The starting design is a nanobody of 116 residues, modelled against a bacterial T9SS type A sorting domain-containing protein.

Target sequence: MSVSNEIADLTDIPGEFSLDQNYPNPFNPSTNISYSLPSNSTVNISVYDINGRKVADLLAGESKTAGNHTLSFDASNLASGVYLYRIDANSVSQNRSFSQIKRMTLIK

Starting nanobody: EVQLVESGGGLVQAGGSLRLSCAASGSISKVLSTGWYRQAPGKQRVVVASIDFLASKYYSNSVKGRFTISRDNAKNTVYLQMNSLKPEDTAVYYCWLEDLSDDEYWGQGTQVTVSS

Co-folded model of the target and the binder:
Amino acid sequence: MSVSNEIADLTDIPGEFSLDQNYPNPFNPSTNISYSLPSNSTVNISVYDINGRKVADLLAGESKTAGNHTLSFDASNLASGVYLYRIDANSVSQNRSFSQIKRMTLIK
Amino acid sequence: EVQLVESGGGLVQAGGSLRLSCAASGSISKVLSTGWYRQAPGKQRVVVASIDFLASKYYSNSVKGRFTISRDNAKNTVYLQMNSLKPEDTAVYYCWLEDLSDDEYWGQGTQVTVSS
Repeated sequence: MSVSNEIADLTDIPGEFSLDQNYPNPFNPSTNISYSLPSNSTVNISVYDINGRKVADLLAGESKTAGNHTLSFDASNLASGVYLYRIDANSVSQNRSFSQIKRMTLIK
Repeated sequence: EVQLVESGGGLVQAGGSLRLSCAASGSISKVLSTGWYRQAPGKQRVVVASIDFLASKYYSNSVKGRFTISRDNAKNTVYLQMNSLKPEDTAVYYCWLEDLSDDEYWGQGTQVTVSS
């Protein structure tokens, strides 16, 4: 059954881009942000306050392979409140782009 | 509560243009993102175009270069200009809005039919 795990990993390549709700949420002071890429992509992930001011760049034009990805965000230096995280992903090989924004709540 | 009302759908010949409007009413605080989905007969509802609170726009590959999303914040209205229409653009088009309170709102949809 180890071969079926490799086959399951190949069948886990998503058919569509997605950005998941962060977990845990609310969080203190760290959370995980997961996203899915159907093809190799350049990815930006940034965090904003509710007034649109950027407070962090988590990925800045990073090359990522197709598949499911998770990154950790440490908000130790931010005040409690609502924050927004946004993905921009571009797949040149498939001429596809994706953008999505979600909210997360920091409670220290 | 927010209500969304679409208008501007109809029948058009291939190569023609339509402009969809979506007026939002009610207690709208801050819009996280808004835009348009469509659902062709027998298919899933899929994103067409969106604009977020940073005014960044997204278009599906099937409409990129032909459709333009815009927003009039004073009127709480989002528009979809659809040019060079094709029969495969035939669908019910739904306006969609997500606010900062994590609430989603959908319009009732407007039919767009593109004849060859």

Numbering runs sequentially along each chain, not by an antibody scheme. All structures and binding outcomes here are computed, not measured.

The nanobody sits against the target's strands, largely through CDR2. There, D52 forms a salt bridge with target R86, S56 hydrogen-bonds to the same arginine, and F53, L54 and Y58 lie against the surrounding surface. In CDR1, K30 and L32 reach target I50, L84 and I101. Framework N61 meets target N95 and R96, while L100 and D102 of CDR3 meet target R103. Every substitution is in the nanobody, and each design is built on and compared with the best so far, the incumbent.

Design 1 makes L54->F and L100->I. L54 rests against target Y48, and the backbone of L100 hydrogen-bonds to target R103. With this pair, binding is expected to decrease relative to the incumbent. No reliable pose emerges, so contacts cannot explain the loss. Both substitutions stay hydrophobic, which suggests that shape matters at one site or both.

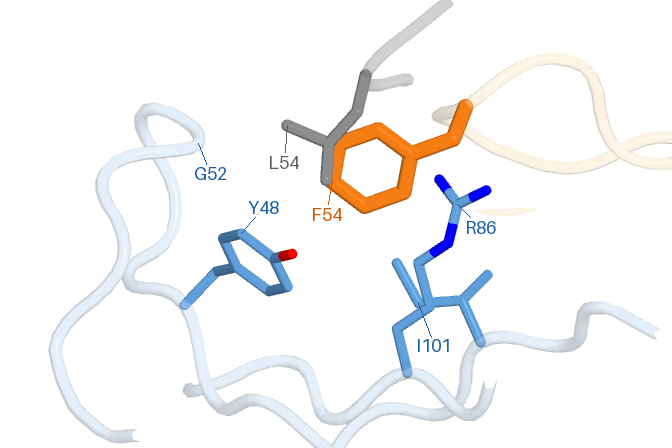
L54->F near target Y48, G52, R86 and I101, with the old side chain gray, the new one orange and target residues blue. Throughout, dashed lines are the polar contacts of just the one model drawn; some don't hold up in repeat predictions, and the text doesn't count them.

Design 2 makes K30->G and L54->E. K30 hydrogen-bonds to the backbone of target I50, and L54 touches target Y48. The prediction classes this design as affinity-reducing, and its placement is uncertain. Glycine cannot supply a side-chain hydrogen bond, and glutamate puts a charge where leucine met an aromatic ring. Either could be responsible.

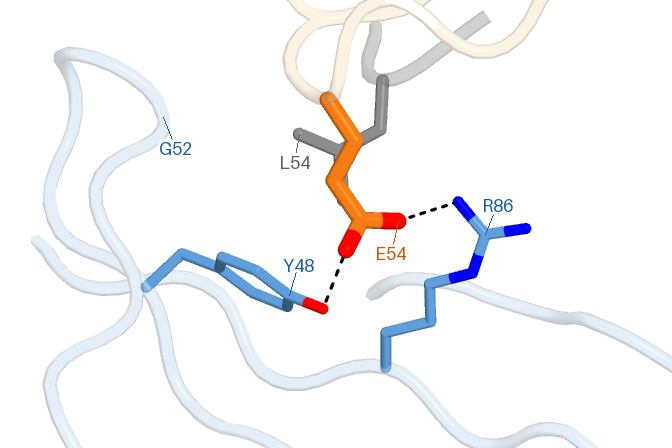
L54->E near target Y48, G52 and R86.

Design 3 makes L32->Y, F53->W and Y58->T. L32 touches target L84 and I101, and F53 touches target G52 and L84. Y58 lies against target F98 and hydrogen-bonds to the backbone of target S97. The variant is predicted to lose affinity, with no dependable pose. Two enlarged side chains may crowd target L84, while threonine may be too short to replace the ring at 58.

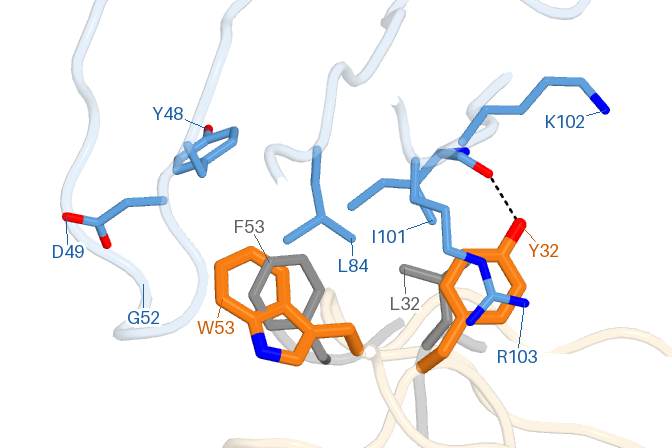
F53->W and L32->Y near target G52, L84 and I101.

Design 4 makes F53->I, S56->F and Y58->F. F53 contacts target G52 and L84, S56 hydrogen-bonds to target R86, and Y58 meets target S97 and F98. Modelled binding increases, and this design becomes the incumbent. I53 keeps the contact with target L84, F56 lies against target R86, and F58 spreads along target S97, F98 and S99. Binder L54 also gains target I101, while L32 loses target L84 and N61 loses target R96. Trading two hydrogen bonds for nonpolar contact appears to pay, perhaps because an aromatic ring pairs well with arginine, though no single substitution can be credited.

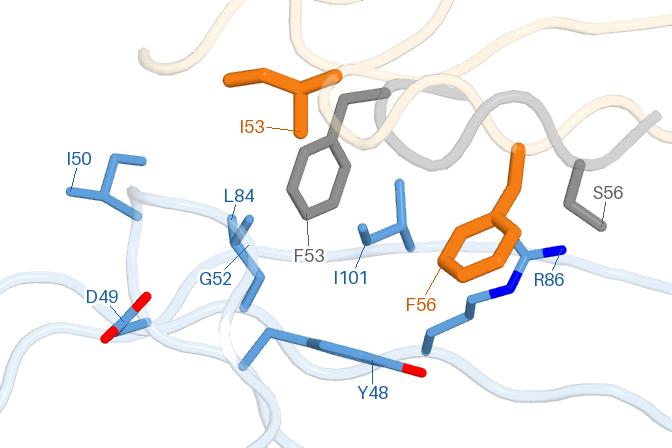
F53->I and S56->F near target Y48, G52, L84 and R86.

Design 5 makes L32->F, S33->N and L54->V. In the incumbent, L32 touches target I101 and K102, S33 grazes target I101, and L54 sits among target Y48, L84 and I101. The computed call is strongly affinity-reducing, and the nanobody finds no convincing position. Valine may fall short of leucine's partners, or the ring at 32 may not fit.

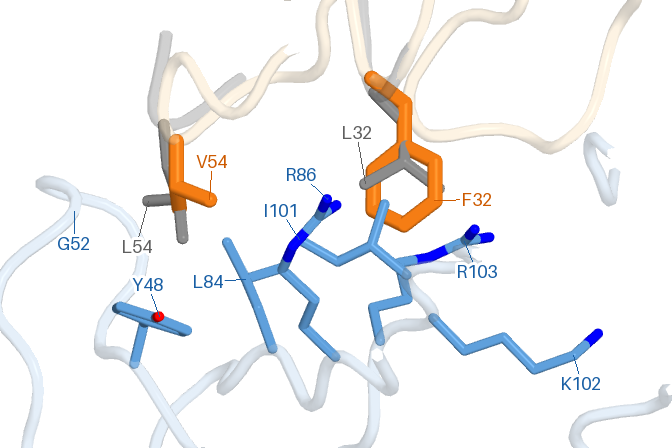
L54->V and L32->F near target Y48, L84, I101 and K102.

Design 6 makes L32->R, F58->M and Y59->G. L32 meets target I101 and K102, F58 covers target S97 through S99, and Y59 only brushes target S97. This variant is predicted to lose much of its affinity, and no trustworthy pose results. Arginine would bring a positive charge close to target K102, and the other substitutions strip two rings from CDR2, so several causes are plausible.

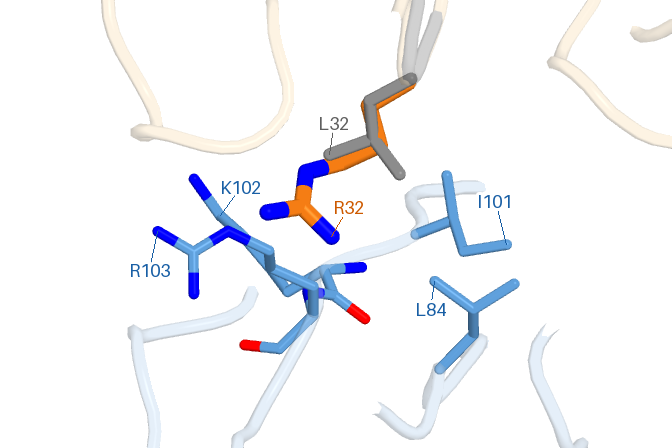
L32->R, laid onto the incumbent's pose, near target L84, I101, K102 and R103.

Design 7 makes I53->L and L100->I. I53 touches target L84, and L100 both leans on target R103 and hydrogen-bonds to it through the backbone. Binding is expected to fall below the incumbent's. L53 still touches target L84, and I100 keeps the hydrogen bond but loses the packing against target R103. Branching close to the backbone may hold the side chain away from the arginine, although an effect at 53 cannot be excluded.

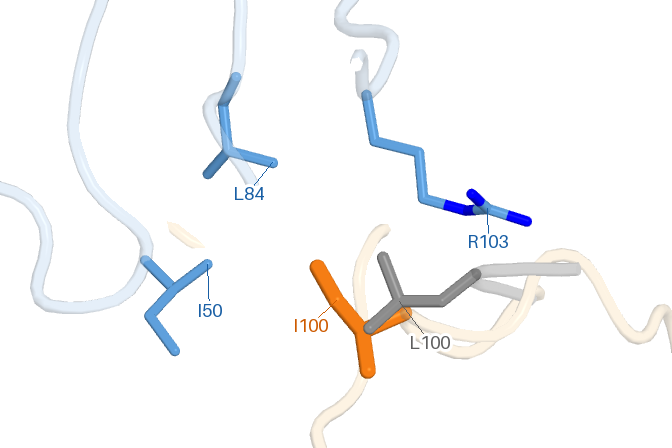
L100->I near target I50, L84 and R103.

Design 8 makes L54->R and F58->Y. L54 contacts target Y48, L84 and I101, and F58 runs along target S97 through S99. The predicted effect is a large reduction in affinity, without a settled pose. The starting design docks with tyrosine at 58, so the likelier cause is a long, charged side chain at the largely hydrophobic site around 54.

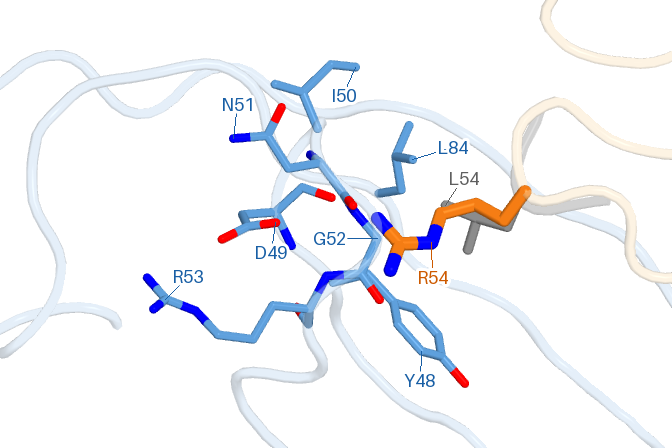
L54->R, laid onto the incumbent's pose, near target Y48, G52, R53 and L84.

Design 9 makes I53->V and F56->L. I53 rests on target L84 and F56 on target R86. The variant is expected to lose affinity heavily, and the model cannot place it with confidence. Both side chains shrink, and leucine lacks a flat face to offer the arginine, so lost coverage is a reasonable guess.

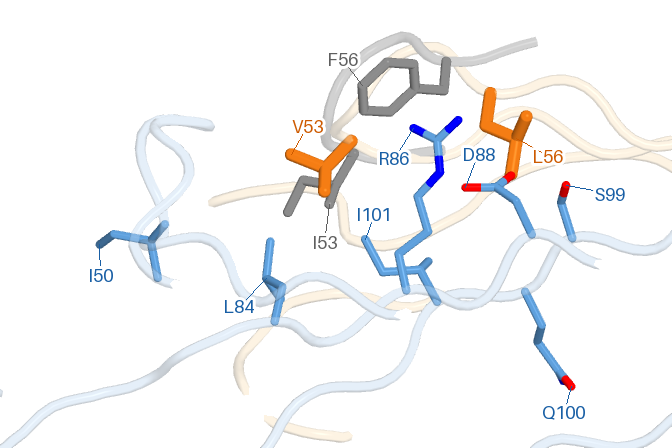
F56->L and I53->V near target L84, R86 and I101.

Design 10 makes L100->F and S101->G. L100 meets target R103 through packing and a backbone hydrogen bond, while S101 only skims that residue. Predicted binding rises, and both substitutions pass into the incumbent. F100 keeps both interactions and G101 remains marginal, so the contacts alone do not explain the gain. The ring may cover the arginine better, or glycine may let CDR3 settle more easily.

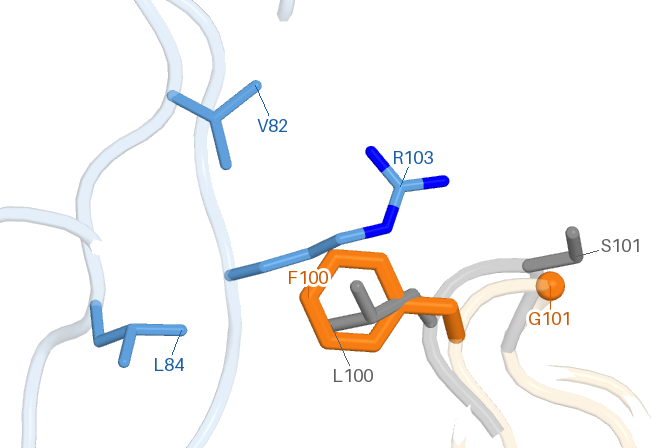
L100->F and S101->G near target V82, L84 and R103.

Design 11 makes L32->P, L54->Y and F58->D. L32 touches target I101 and K102, L54 touches target Y48, L84 and I101, and F58 covers target S97 through S99. The model classes it as sharply affinity-reducing and gives no credible pose. Proline constrains the CDR1 backbone, tyrosine adds bulk at 54, and aspartate replaces a nonpolar ring with a charge. Any of these could disrupt the interface.

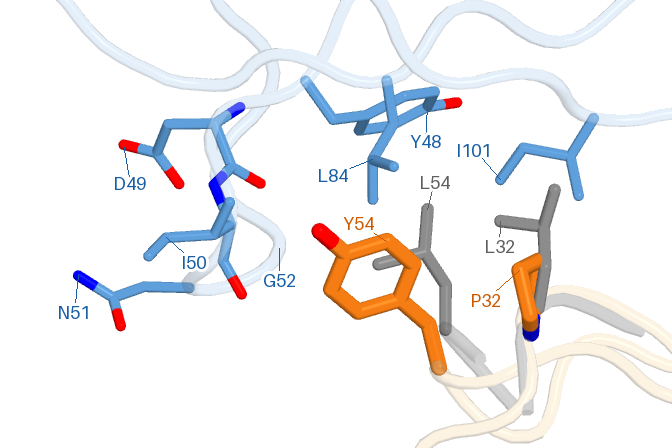
L54->Y and L32->P, laid onto the incumbent's pose, near target Y48, L84 and I101.

Design 12 makes F58->I and F100->L. F58 spans target S97 through S99, and F100 lies against target R103. A large loss of affinity is predicted. L100 retains the packing and backbone hydrogen bond at target R103, but I58 reaches only target S99. Binder N61 also loses its hydrogen bonds to target N95 and S97, along with its packing against N95. The ring at 58 may therefore help seat the neighbouring framework, though the change at 100 could share the cost.

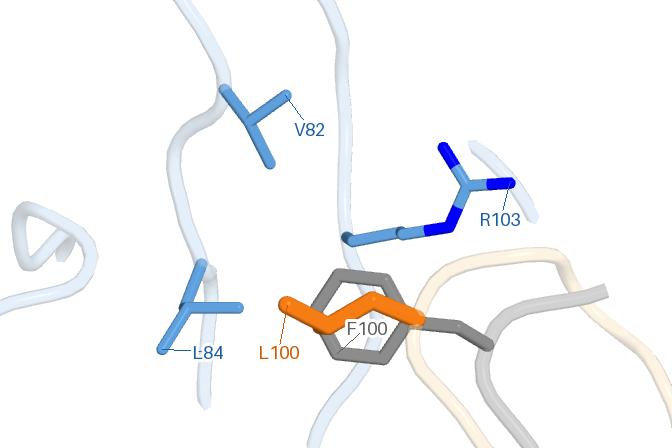
F100->L near target V82, L84 and R103.

Design 13 makes I28->K, L32->M and A55->G. Neither I28 nor A55 has a stable contact with the target, while L32 touches target I101 and K102. Binding is expected to increase, and all three substitutions are carried forward. K28 and G55 make no lasting contact either, but M32 adds target L84 to leucine's partners. Binder F56 gains target Y48, and binder E98 loses a salt bridge with target K102. Flexible, unbranched methionine plausibly fits this patch better, although indirect effects of the other two remain possible.

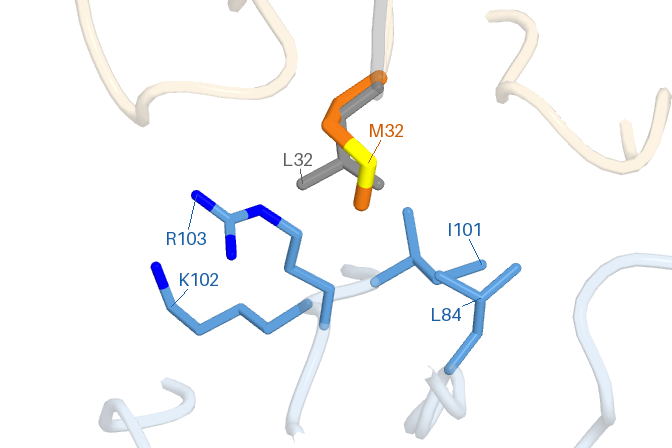
L32->M near target L84, I101, K102 and R103.

Design 14 makes S29->G, K30->R and S33->D. In the incumbent, S29 and K30 have no persistent target contact, and S33 grazes target I101. The computed classification is roughly affinity-neutral, so the incumbent stays. G29 remains out of contact, R30 brushes target I50, and D33 brushes target I101. These positions seem peripheral enough to accept such changes, even a new charge.

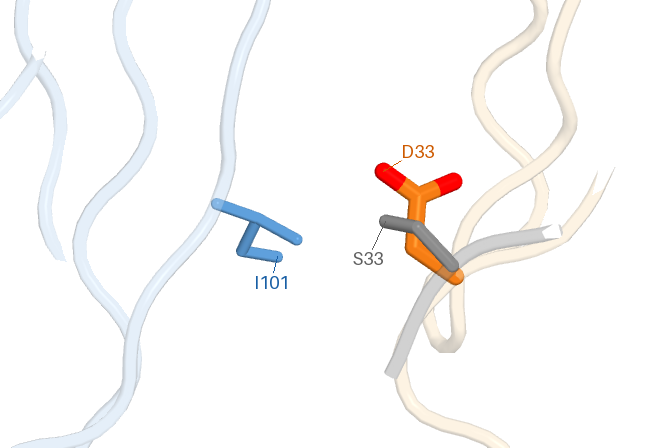
S33->D beside target I101.

Design 15 makes S33->W and F100->W. S33 lightly touches target I101, and F100 rests on target R103. The variant is predicted to lose a great deal of affinity. Yet W33 now presses against target Q100 and I101, and W100 adds target V82 while keeping both interactions with R103. The contacts do not account for the loss, though the bulky indoles may strain the fit.

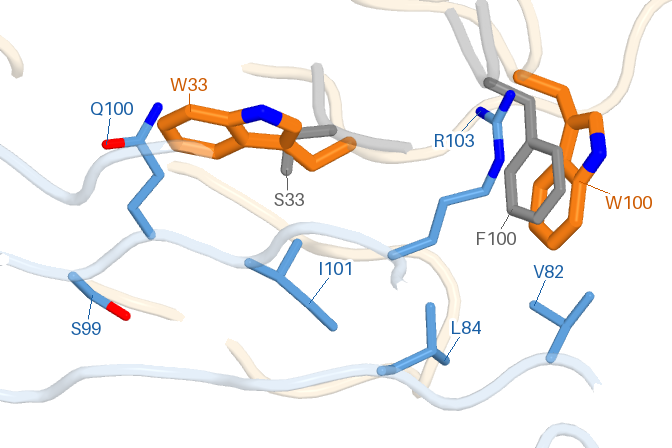
F100->W and S33->W near target V82, Q100, I101 and R103.

Design 16 makes M32->L, E98->Q and F100->L. M32 contacts target L84, I101 and K102, E98 just reaches target Q100 and K102, and F100 meets target R103. Modelled binding decreases relative to the incumbent. L32 holds only target I101, Q98 has no regular partner, and L100 keeps both interactions with target R103. The smaller footprint at 32 supports a preference for methionine, but the lost charge at 98 and lost ring at 100 may also count.

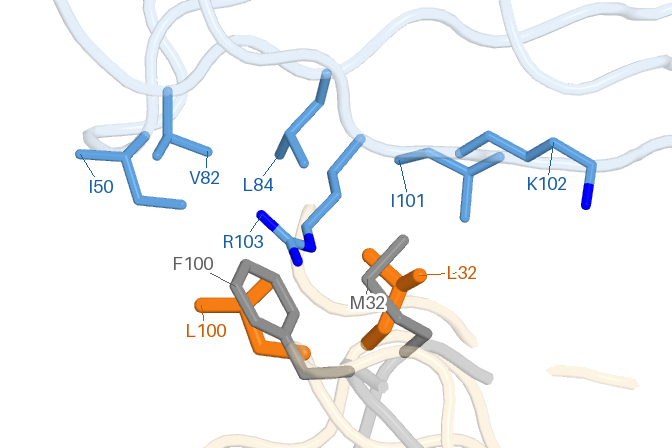
M32->L and F100->L near target L84, I101, K102 and R103.

Design 17 makes S33->P, F56->Y and F100->V. S33 skims target I101, F56 lies against target Y48 and R86, and F100 against target R103. The prediction is strongly affinity-reducing, with no secure pose to inspect. Proline may distort CDR1, the added hydroxyl at 56 may lack room or a partner, and valine is probably too short to cover the arginine.

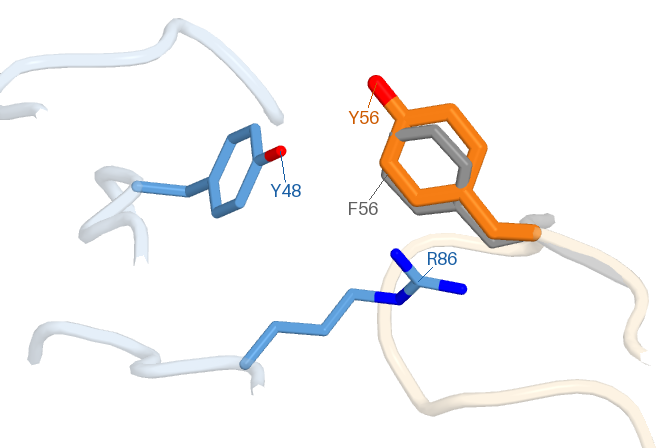
F56->Y, laid onto the incumbent's pose, near target Y48 and R86.

The best design overall is design 13, which carries I28->K, L32->M, F53->I, A55->G, S56->F, Y58->F, L100->F and S101->G. It is predicted to bind far better than the start, with moderate confidence in the modelled interface.

Final nanobody: EVQLVESGGGLVQAGGSLRLSCAASGSKSKVMSTGWYRQAPGKQRVVVASIDILGFKFYSNSVKGRFTISRDNAKNTVYLQMNSLKPEDTAVYYCWLEDFGDDEYWGQGTQVTVSS

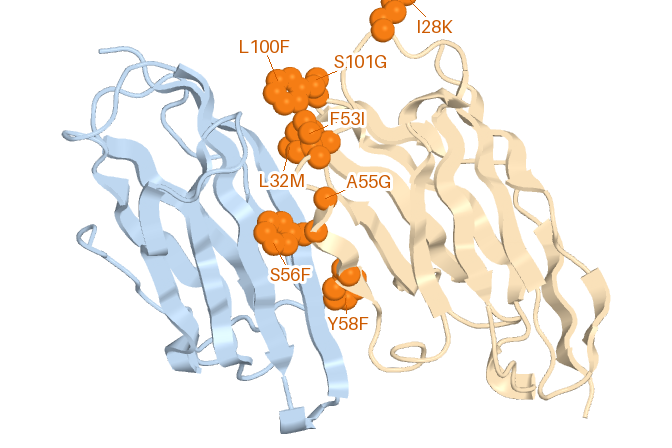
The final complex, with the target pale blue, the nanobody pale orange and side chains that differ from the start as orange spheres.

For this target, the predictions favor closely fitted nonpolar side chains across the strands. Target Y48, L84 and I101 suit leucine at binder position 54, with methionine at 32 reaching target L84, I101 and K102, and isoleucine retained at 53. Phenylalanine is favored at 56 against target Y48 and R86, at 58 along target S97 through S99, and at 100 against target R103. The polar anchors are the salt bridge from D52 to target R86, the hydrogen bonds from N61 to target N95 and S97, and the backbone hydrogen bond from F100 to target R103. D52 and N61 are never substituted, so their importance is inferred from contacts alone.

The predictions disfavor designs with charges at 32, 54 or 58, rings at 32 or 54, proline at 32 or 33, tryptophan at 33, 53 or 100, or smaller side chains in place of the three phenylalanines. Positions 29, 30 and 33 appear to tolerate modest changes. Because every design combines substitutions, these preferences are firmer as a pattern than for any single residue.